The target is the bacterial putative glyoxalase superfamily protein PhnB.

Target sequence: MTRTVFALARYEDPAKAIEFLAAAFGFTAHEVSKDDSGAVVHAELLVGDDMIMIGKGQPGGPGIYVAVDDPDAHHDHAKAAGATITMELVDQSYGSREYGCADIEGNTWFFGTYRP

Starting nanobody, numbered sequentially along the chain: QVQLQESGGGLVQPGGSLRLSCAASGSTISINTVGWYRQAPGKQREPVAISFSDGRTGYAEPVKGRFTISRDNAQNKVYLQMNSLKPEDTAVYYCWLYDLQTLRGSWGQGTQVTVSS

Backbone model:
């Protein structure tokens, strides 16, 4: 299946953000682009069979939902790596166990069992 | 090529201590992120302790106050001091290095820790 939609998360320091996302969420860098000073300005991270894009810029924008098999373990891993829990683990009425968090630059993430 | 070799695992009684060591080559730990992960049978590999390149550390909740990650930059080694061990800590423990120049993670082969009476 060809991918058509890619989430874009912006960070003031993409290299440090990629370090965090690898440790906290297990995202694996696929491609990285740097400017003349060697600073990361763009990256592509593998998330299972999907991909997200990383750009340099001000954090914010819509939260990103990622389906995971074990949100309880994922929650504990993310918290250990320094994520701030913004929505405690909960069983949602639409059949998902999930939680939400903010990363080291305040971008919002949700992880849950529901797969559309 | 980055290589990581763990040592110091073994069998220990509940309440005991172990110190794991990870020797790194092909990458310099002082400028990179390093960590310890563990995997119990039938479970996914999970982070235990992470030491980020800027000096921040993070610990999984079940090990907070009992485990301490540290570095020896001169010997290019990472340690995990494990105190007050519990049967739930039984797992294969893996050293992890995330190289900030290449943006690639590397894993060691693992060392078994068994906590049993």
């Amino acid at each position: 299946m060809t991918r058509t939609v890619f989430a874009l998360a912006r960070y003031e320091d993409p290299a440090k953000a990629i370090e965090f996302l690898a440790a906290a969420f297990g995202f694996t860098a696929h491609e990285v682009s740097k400017d003349d000073s060697g600073a990361v300005v763009h990256a592509e991270l593998l998330v299972g069979d999907d991909m997200i894009m990383i750009g340099k810029g001000q954090p914010g924008g819509p939260g990103i939902y990622v389906a995971v098999d074990d949100p309880d373990a994922h929650h504990d891993h993310a918290k250990a790596a320094g994520a701030t829990i913004t929505m405690e683990l909960v069983d949602q009425s639409y059949g998902s166990r999930e939680y939400g968090c903010a990363d080291i630059e305040g971008n919002t993430w949700f992880f849950g069992t529901y797969r559309p | 090529q980055v290589q990581l070799q763990e040592s110091g695992g073994g069998l220990v009684q509940p309440g005991g201590s172990l110190r794991l060591s990870c020797a790194a080559s092909g990458s310099t730990i002082s400028i990179n992120t390093v960590g310890w992960y563990r995997q119990a049978p039938g479970k996914q590999r999970e982070p235990v302790a992470i030491s980020f390149s800027d000096g921040r550390t993070g610990y999984a909740e079940p090990v907070k106050g009992r485990f301490t990650i540290s570095r020896d930059n001169a010997q290019n080694k990472v340690y995990l001091q494990m105190n007050s061990l519990k049967p739930e800590d039984t797992a294969v423990y893996y050293c992890w290095l995330y190289d900030l120049q290449t943006l690639r993670g590397s894993w060691g082969q693992g060392t078994q820790v068994t906590v049993s009476s």

All structures and outcomes here are computational predictions, and none has been tested in an experiment.

## Glycine at position 100

Leu100, in the binder's CDR3 loop, rests against Glu19 on a target helix. What happens when L100G removes its side chain?

Predicted affinity falls sharply, so the starting design remains the parent sequence. The mutant has no reliable placement on the target, which leaves no new contacts to inspect. Leucine probably covers the nonpolar stem of the glutamate, and glycine would give up that cover while making the loop floppier.

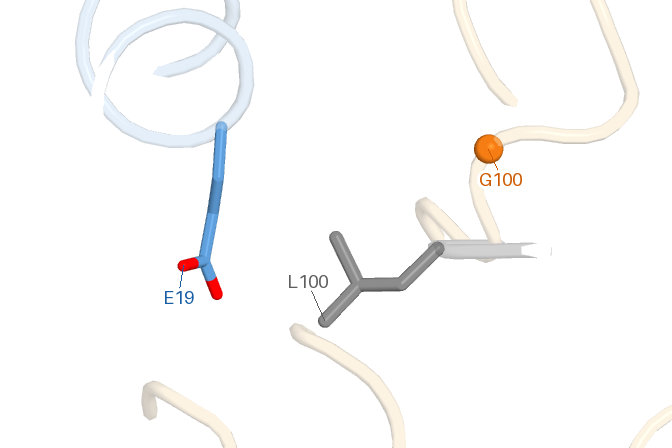
L100G is laid onto the parent's pose beside target Glu19, with the old side chain in gray, the new residue in orange and the target in blue. These views use one predicted model apiece and draw its polar contacts as dashes; a bond that most other predictions lack is treated as absent in the text.

## Histidine at position 33

The binder's Thr33, in CDR1, both touches target Glu19 and forms a hydrogen bond with it. Histidine can also donate a hydrogen bond, so can T33H do the same job?

The change brings a large fall in predicted affinity and is discarded. No dependable bound structure emerges. A plausible explanation is size: the histidine ring may need more room than there is beside the glutamate.

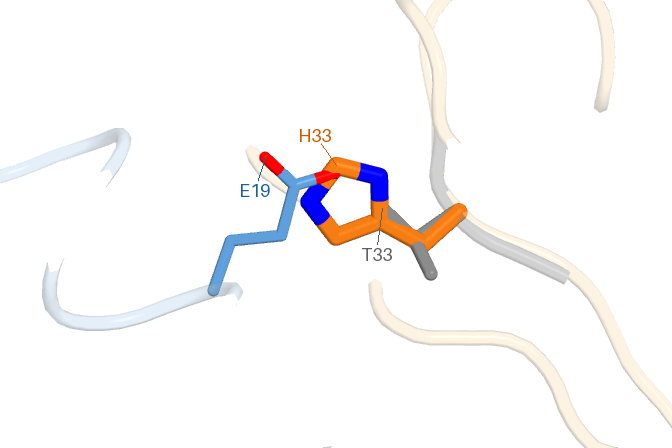
T33H is overlaid on the parent's pose next to target Glu19.

## Serine at position 54

In CDR2, the binder's Asp54 forms a salt bridge with target Lys16. How does D54S, which keeps a small polar side chain but removes the charge, compare?

Predicted affinity falls, and Asp54 stays. The mutant's position on the target is uncertain, but a neutral serine cannot form a salt bridge, so the lost attraction to the lysine is the likely cost.

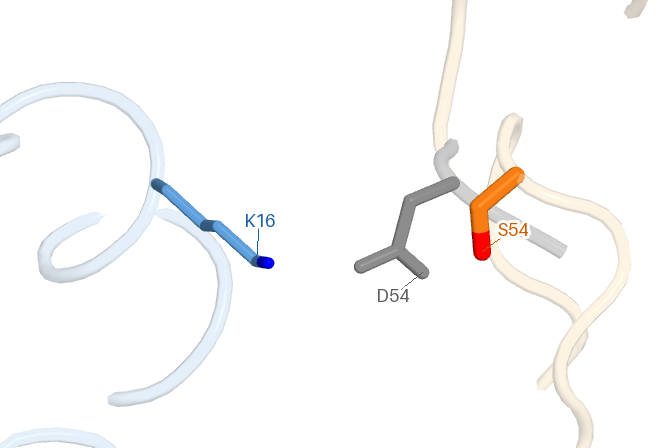
D54S is shown on the parent's pose with target Lys16.

## Threonine at 52, valine at 100

The binder's Phe52, in CDR2, lies across target Glu19, Ala23 and Ala81, while its Leu100 also meets Glu19. Can the smaller, branched side chains of F52T/L100V take their places?

Predicted affinity drops steeply, and neither change is kept. The complex cannot be modelled with confidence. Both changes remove nonpolar surface around the same glutamate, which may loosen the fit, although their separate effects are unknown.

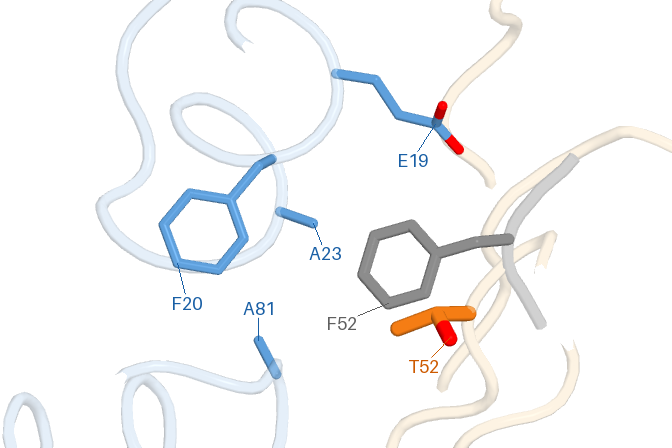
The F52T change is shown among target Glu19, Phe20, Ala23 and Ala81.

## Leucine at position 96

Trp96, at the start of the binder's CDR3, sits against target Ala23. W96L keeps the position hydrophobic, but is leucine interchangeable with tryptophan here?

With leucine, predicted affinity falls a long way, so the parent sequence keeps Trp96. There is no trustworthy pose to examine. Alanine projects very little from a helix, and it may take a side chain as broad as tryptophan to reach and cover it.

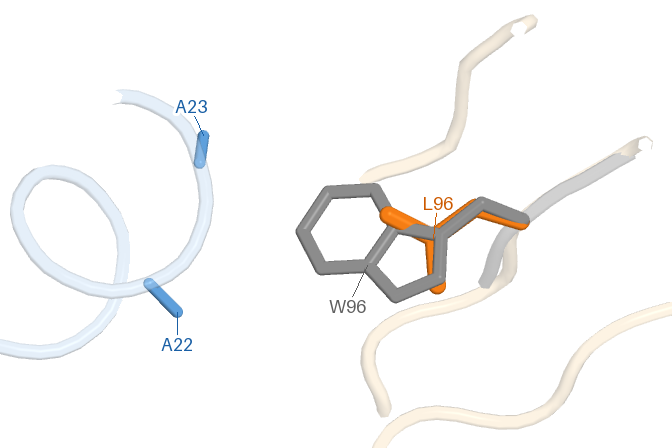
W96L is superimposed on the parent's pose near target Ala22 and Ala23.

## Lysine at position 52

The binder's Phe52 touches an acidic target residue, Glu19, as well as Ala23 and Ala81. What does a positive charge do here, in F52K?

The result is a sharp fall in predicted affinity, and the change is dropped. No clear binding arrangement is found. Lysine could in principle pair with the glutamate, but the two alanines probably favor a flat ring over a charge that is costly to take out of water.

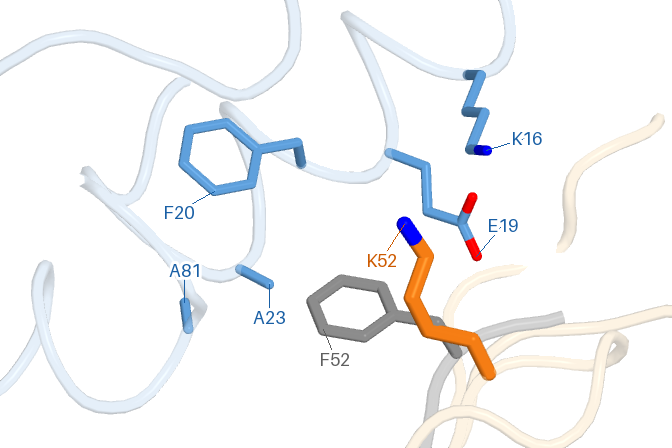
F52K is placed on the parent's pose with target Lys16, Glu19, Phe20, Ala23 and Ala81.

## Aspartate at position 58

Gly58, in the binder's CDR2, only grazes target Ala80. How does the interface respond when G58D adds a short acidic side chain?

Predicted affinity falls heavily, leaving the parent sequence as it was. The mutant cannot be placed reliably. Aspartate may crowd the end of the target helix, where exposed backbone carbonyls would also make poor neighbors for a negative charge.

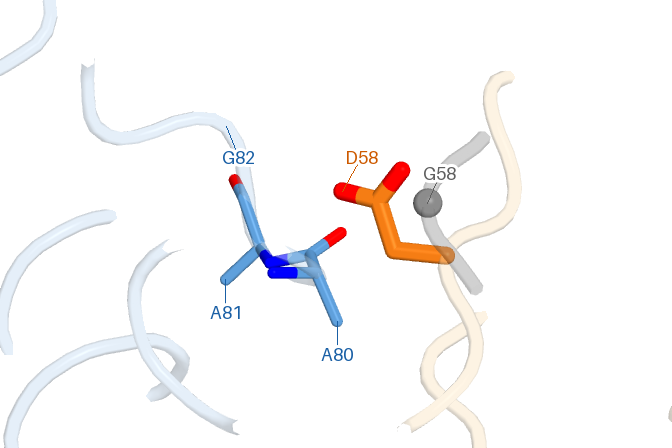
G58D appears beside target Ala80, Ala81 and Gly82.

## Methionine at position 98

The binder's Tyr98, in CDR3, leans on target Glu19 and Ala22. Can a flexible hydrophobic chain stand in for its ring, as in Y98M?

This mutant's predicted affinity falls, so tyrosine is retained. The modelled pose is too uncertain to give new contacts. A broad, rigid ring probably covers this part of the helix better than a narrow methionine does.

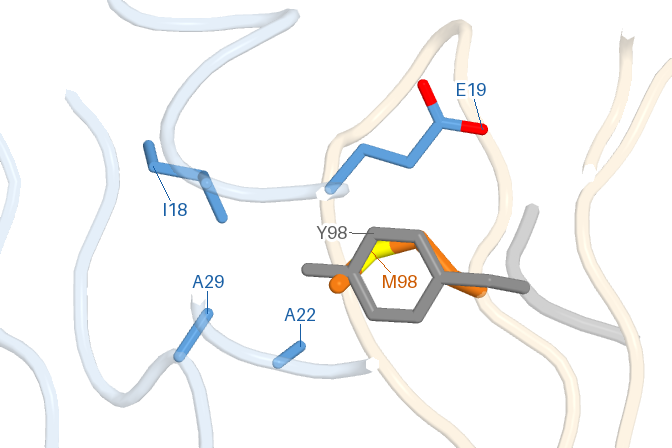
Y98M is shown with target Ile18, Glu19, Ala22 and Ala29.

## Tyrosine at position 103

Further along CDR3, the binder's Leu103 contacts Val32 on a target strand. What comes of swapping it for an aromatic residue with L103Y?

Predicted affinity rises sharply, and this mutant becomes the parent sequence. Tyr103 keeps the contact with target Val32 and also reaches Ile18 on the helix. The larger side chain seems to span a hydrophobic patch between strand and helix. Elsewhere, the binder's Arg56 no longer sits close to target Lys16, which may ease repulsion between their positive charges.

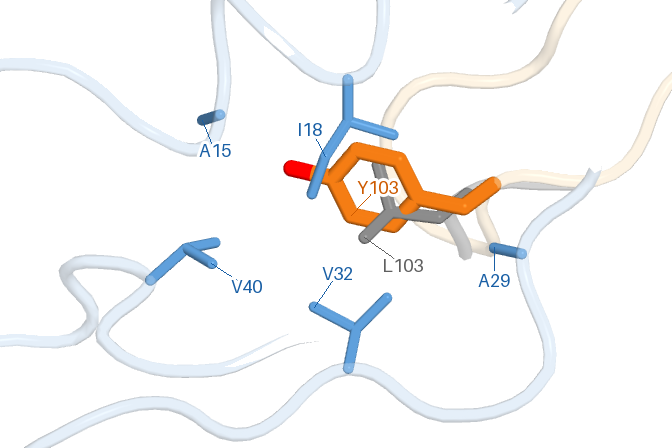
L103Y is shown among target Ala15, Ile18, Ala29, Val32 and Val40.

## Valine at position 58

In the new parent sequence, the binder's Gly58 still just brushes target Ala80. Does a nonpolar side chain suit this spot, as in G58V?

Predicted affinity falls, and glycine stays. Val58 does make contact with target Ala81. The binder also gains contacts from Trp96 to target Ala22 and from Tyr103 to target Val40, while its Thr33 stops nestling against Glu19. These contacts alone do not explain the fall, though such scattered shifts suggest that valine nudges the whole binder.

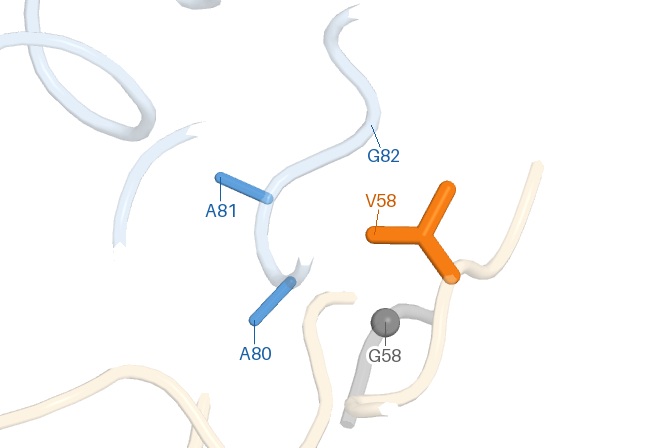
G58V sits alongside target Ala80, Ala81 and Gly82.

## Phenylalanine at 58, histidine at 59

The binder's Gly58 and its CDR2 neighbor Tyr59 each make only glancing contact with target Ala80 in this parent. What if G58F/Y59H changes both?

There is a steep fall in predicted affinity, and the pair is set aside. Phe58 lies against target Ala81 and Gly82, while His59 hardly meets Ala80. The binder's Phe52 picks up target Phe20, but its Arg56 is again near the like-charged Lys16. Bulk at position 58 may be disturbing the fit, though the histidine could also contribute.

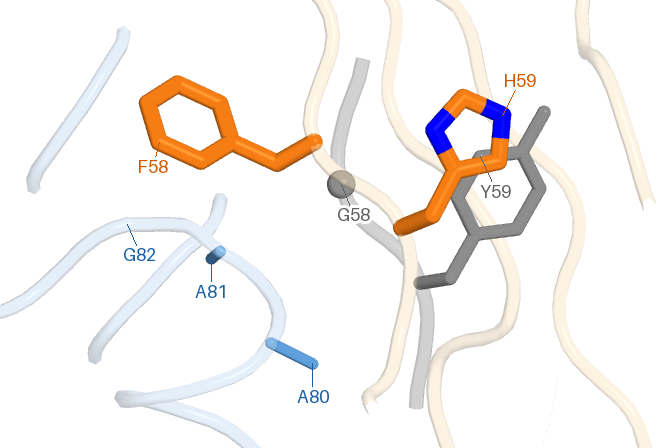
G58F/Y59H is shown with target Ala80, Ala81 and Gly82.

## Tyrosine at position 52

The ring of the binder's Phe52 covers target Glu19, Ala23 and Ala81. What difference does one added hydroxyl make, in F52Y?

Predicted affinity rises, and F52Y joins L103Y in the parent sequence. Tyr52 keeps the old contacts, touches target Phe20 and forms a hydrogen bond to the backbone of Ala81. The binder's Tyr59 also regains a backbone hydrogen bond with target Ala80 that the starting design had, although Thr33 loses its packing against Glu19. The likely benefit is a polar anchor added without sacrificing the ring.

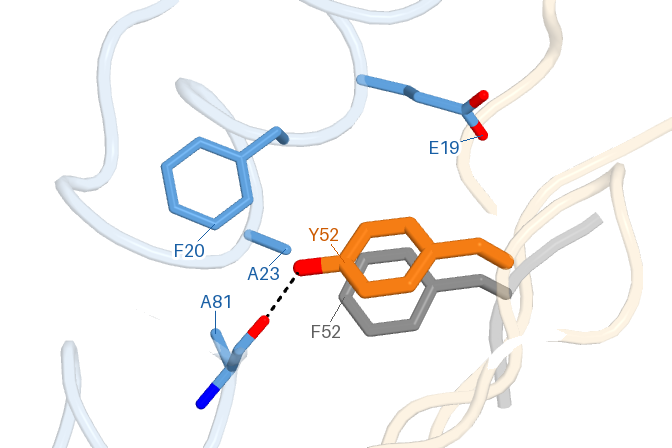
F52Y is shown against target Glu19, Phe20, Ala23 and Ala81.

## Arginine at position 33

The binder's Thr33 still forms its hydrogen bond with target Glu19. Could T33R trade that for a salt bridge?

Predicted affinity plunges, so the change is not kept. No convincing complex is obtained. As with histidine, the side chain is probably too large for the space, and an opposite charge offers little if it cannot fit.

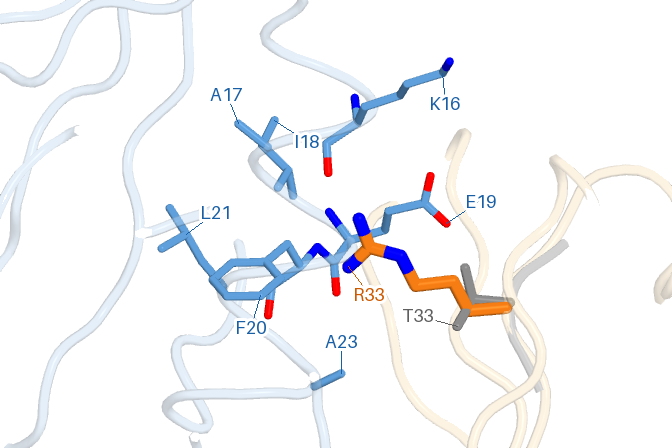
T33R is laid onto the parent's pose beside target residues including Lys16, Ile18, Glu19, Phe20 and Ala23.

## Phenylalanine at 56, leucine at 103

The binder's Arg56, in CDR2, skims target Ile104, and its Tyr103 now lies against target Ile18, Ala29 and Val32. How does R56F/Y103L fare, adding a ring in one loop and removing one in another?

Predicted affinity falls far below the parent's, and both changes are dropped. Phe56 touches target Gly82, while Leu103 holds on to Ile18 and Val32 but loses Ala29. Undoing the earlier tyrosine gain is a likely cause, but R56F has not been tried alone.

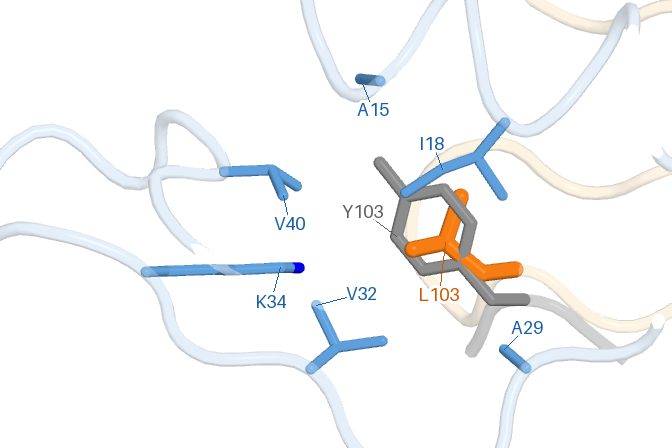
The Y103L change is shown with target Ala15, Ile18, Ala29, Val32, Lys34 and Val40.

## Glutamine at 54, histidine at 98

The binder's Asp54 touches target Lys16 and pairs with its charge, while its Tyr98 covers target Ile18, Glu19 and Ala22. What do a neutral amide and a smaller ring bring, in D54Q/Y98H?

Together they cause a large fall in predicted affinity, and the parent sequence stands. How this mutant would sit is unclear. Losing the salt bridge and shrinking the nonpolar surface could both matter, in line with the single changes at these positions.

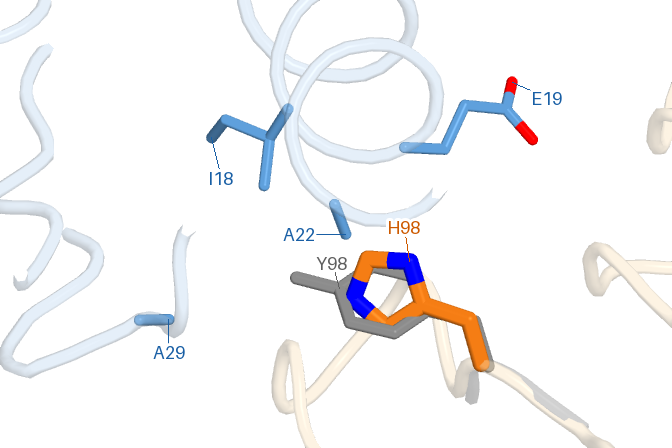
Y98H is overlaid on the parent's pose with target Ile18, Glu19, Ala22 and Ala29.

## Alanine at 33, phenylalanine at 98

The binder's Thr33 is hydrogen-bonded to target Glu19, and its Tyr98 rests on Ile18, Glu19 and Ala22 of the same helix. What happens when T33A/Y98F leaves both positions without a hydroxyl?

Predicted affinity rises, and both changes are carried forward. Ala33 tucks against Glu19 without the hydrogen bond, Phe98 keeps the tyrosine's contacts, and the binder's Tyr103 now reaches target Ala15. The trimmed side chains may allow a closer fit with fewer polar groups to bury, but neither change can be credited alone.

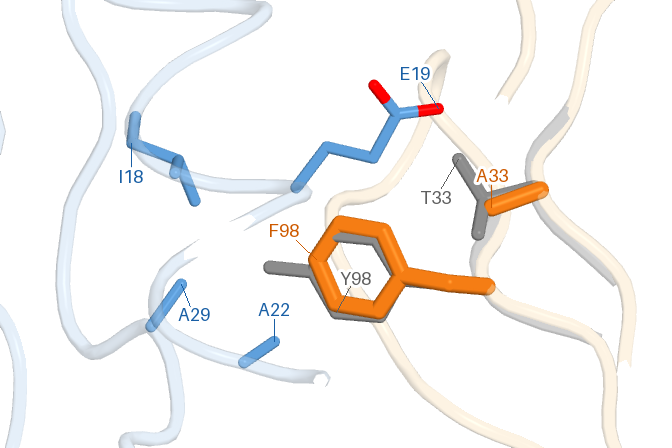
T33A/Y98F is shown with target Ile18, Glu19, Ala22 and Ala29.

## What the predictions favor

The best design carries T33A/F52Y/Y98F/L103Y. Its interface is modelled with confidence, and its predicted affinity is far above that of the starting nanobody.

Final sequence: QVQLQESGGGLVQPGGSLRLSCAASGSTISINAVGWYRQAPGKQREPVAISYSDGRTGYAEPVKGRFTISRDNAQNKVYLQMNSLKPEDTAVYYCWLFDLQTYRGSWGQGTQVTVSS

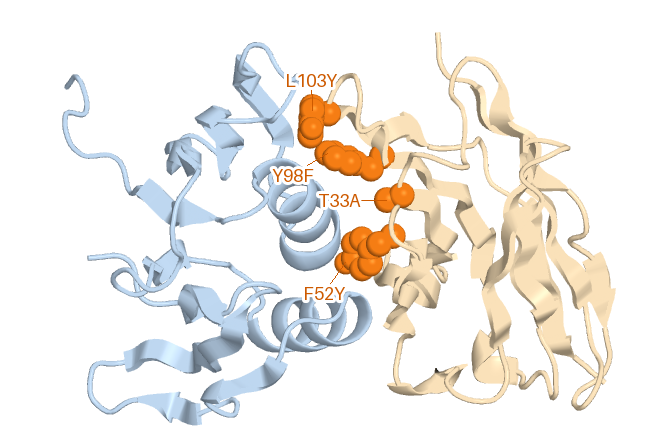
The whole final complex is shown with the target in pale blue, the binder in pale orange and the side chains that differ from the start as orange spheres.

The predictions favor a binder that surrounds target Glu19 and covers the small nonpolar residues nearby. The binder's Ala33, Tyr52, Phe98 and Leu100 enclose the glutamate, while Ser53 supplies hydrogen bonds to it. Trp96 and Ile50 cover target Ala23, and Asp54 pairs with target Lys16. Toward the edge, the backbone of binder Tyr59 bonds to target Ala80, and framework residues Glu46 and Pro47 meet target His77, with binder Gln44 hydrogen-bonded to target Asp70. These framework residues, Ile50 and Ser53 are never varied, so their importance is untested.

Aromatic side chains are preferred at binder positions 52, 96, 98 and 103. Tyrosine suits 52, where it can bond to the target backbone, and 103, where it spans target Ile18 and Val32. Position 96 favors tryptophan over leucine, and 98 appears to need a six-membered ring but not a hydroxyl.

Elsewhere on the binder, the predictions favor a small residue at 33, a negative charge at 54, glycine at 58 and leucine at 100. They argue against shrinking the aromatic side chains, or adding bulk at 33 or 58, even when a new contact or a charge pair with target Glu19 looks within reach.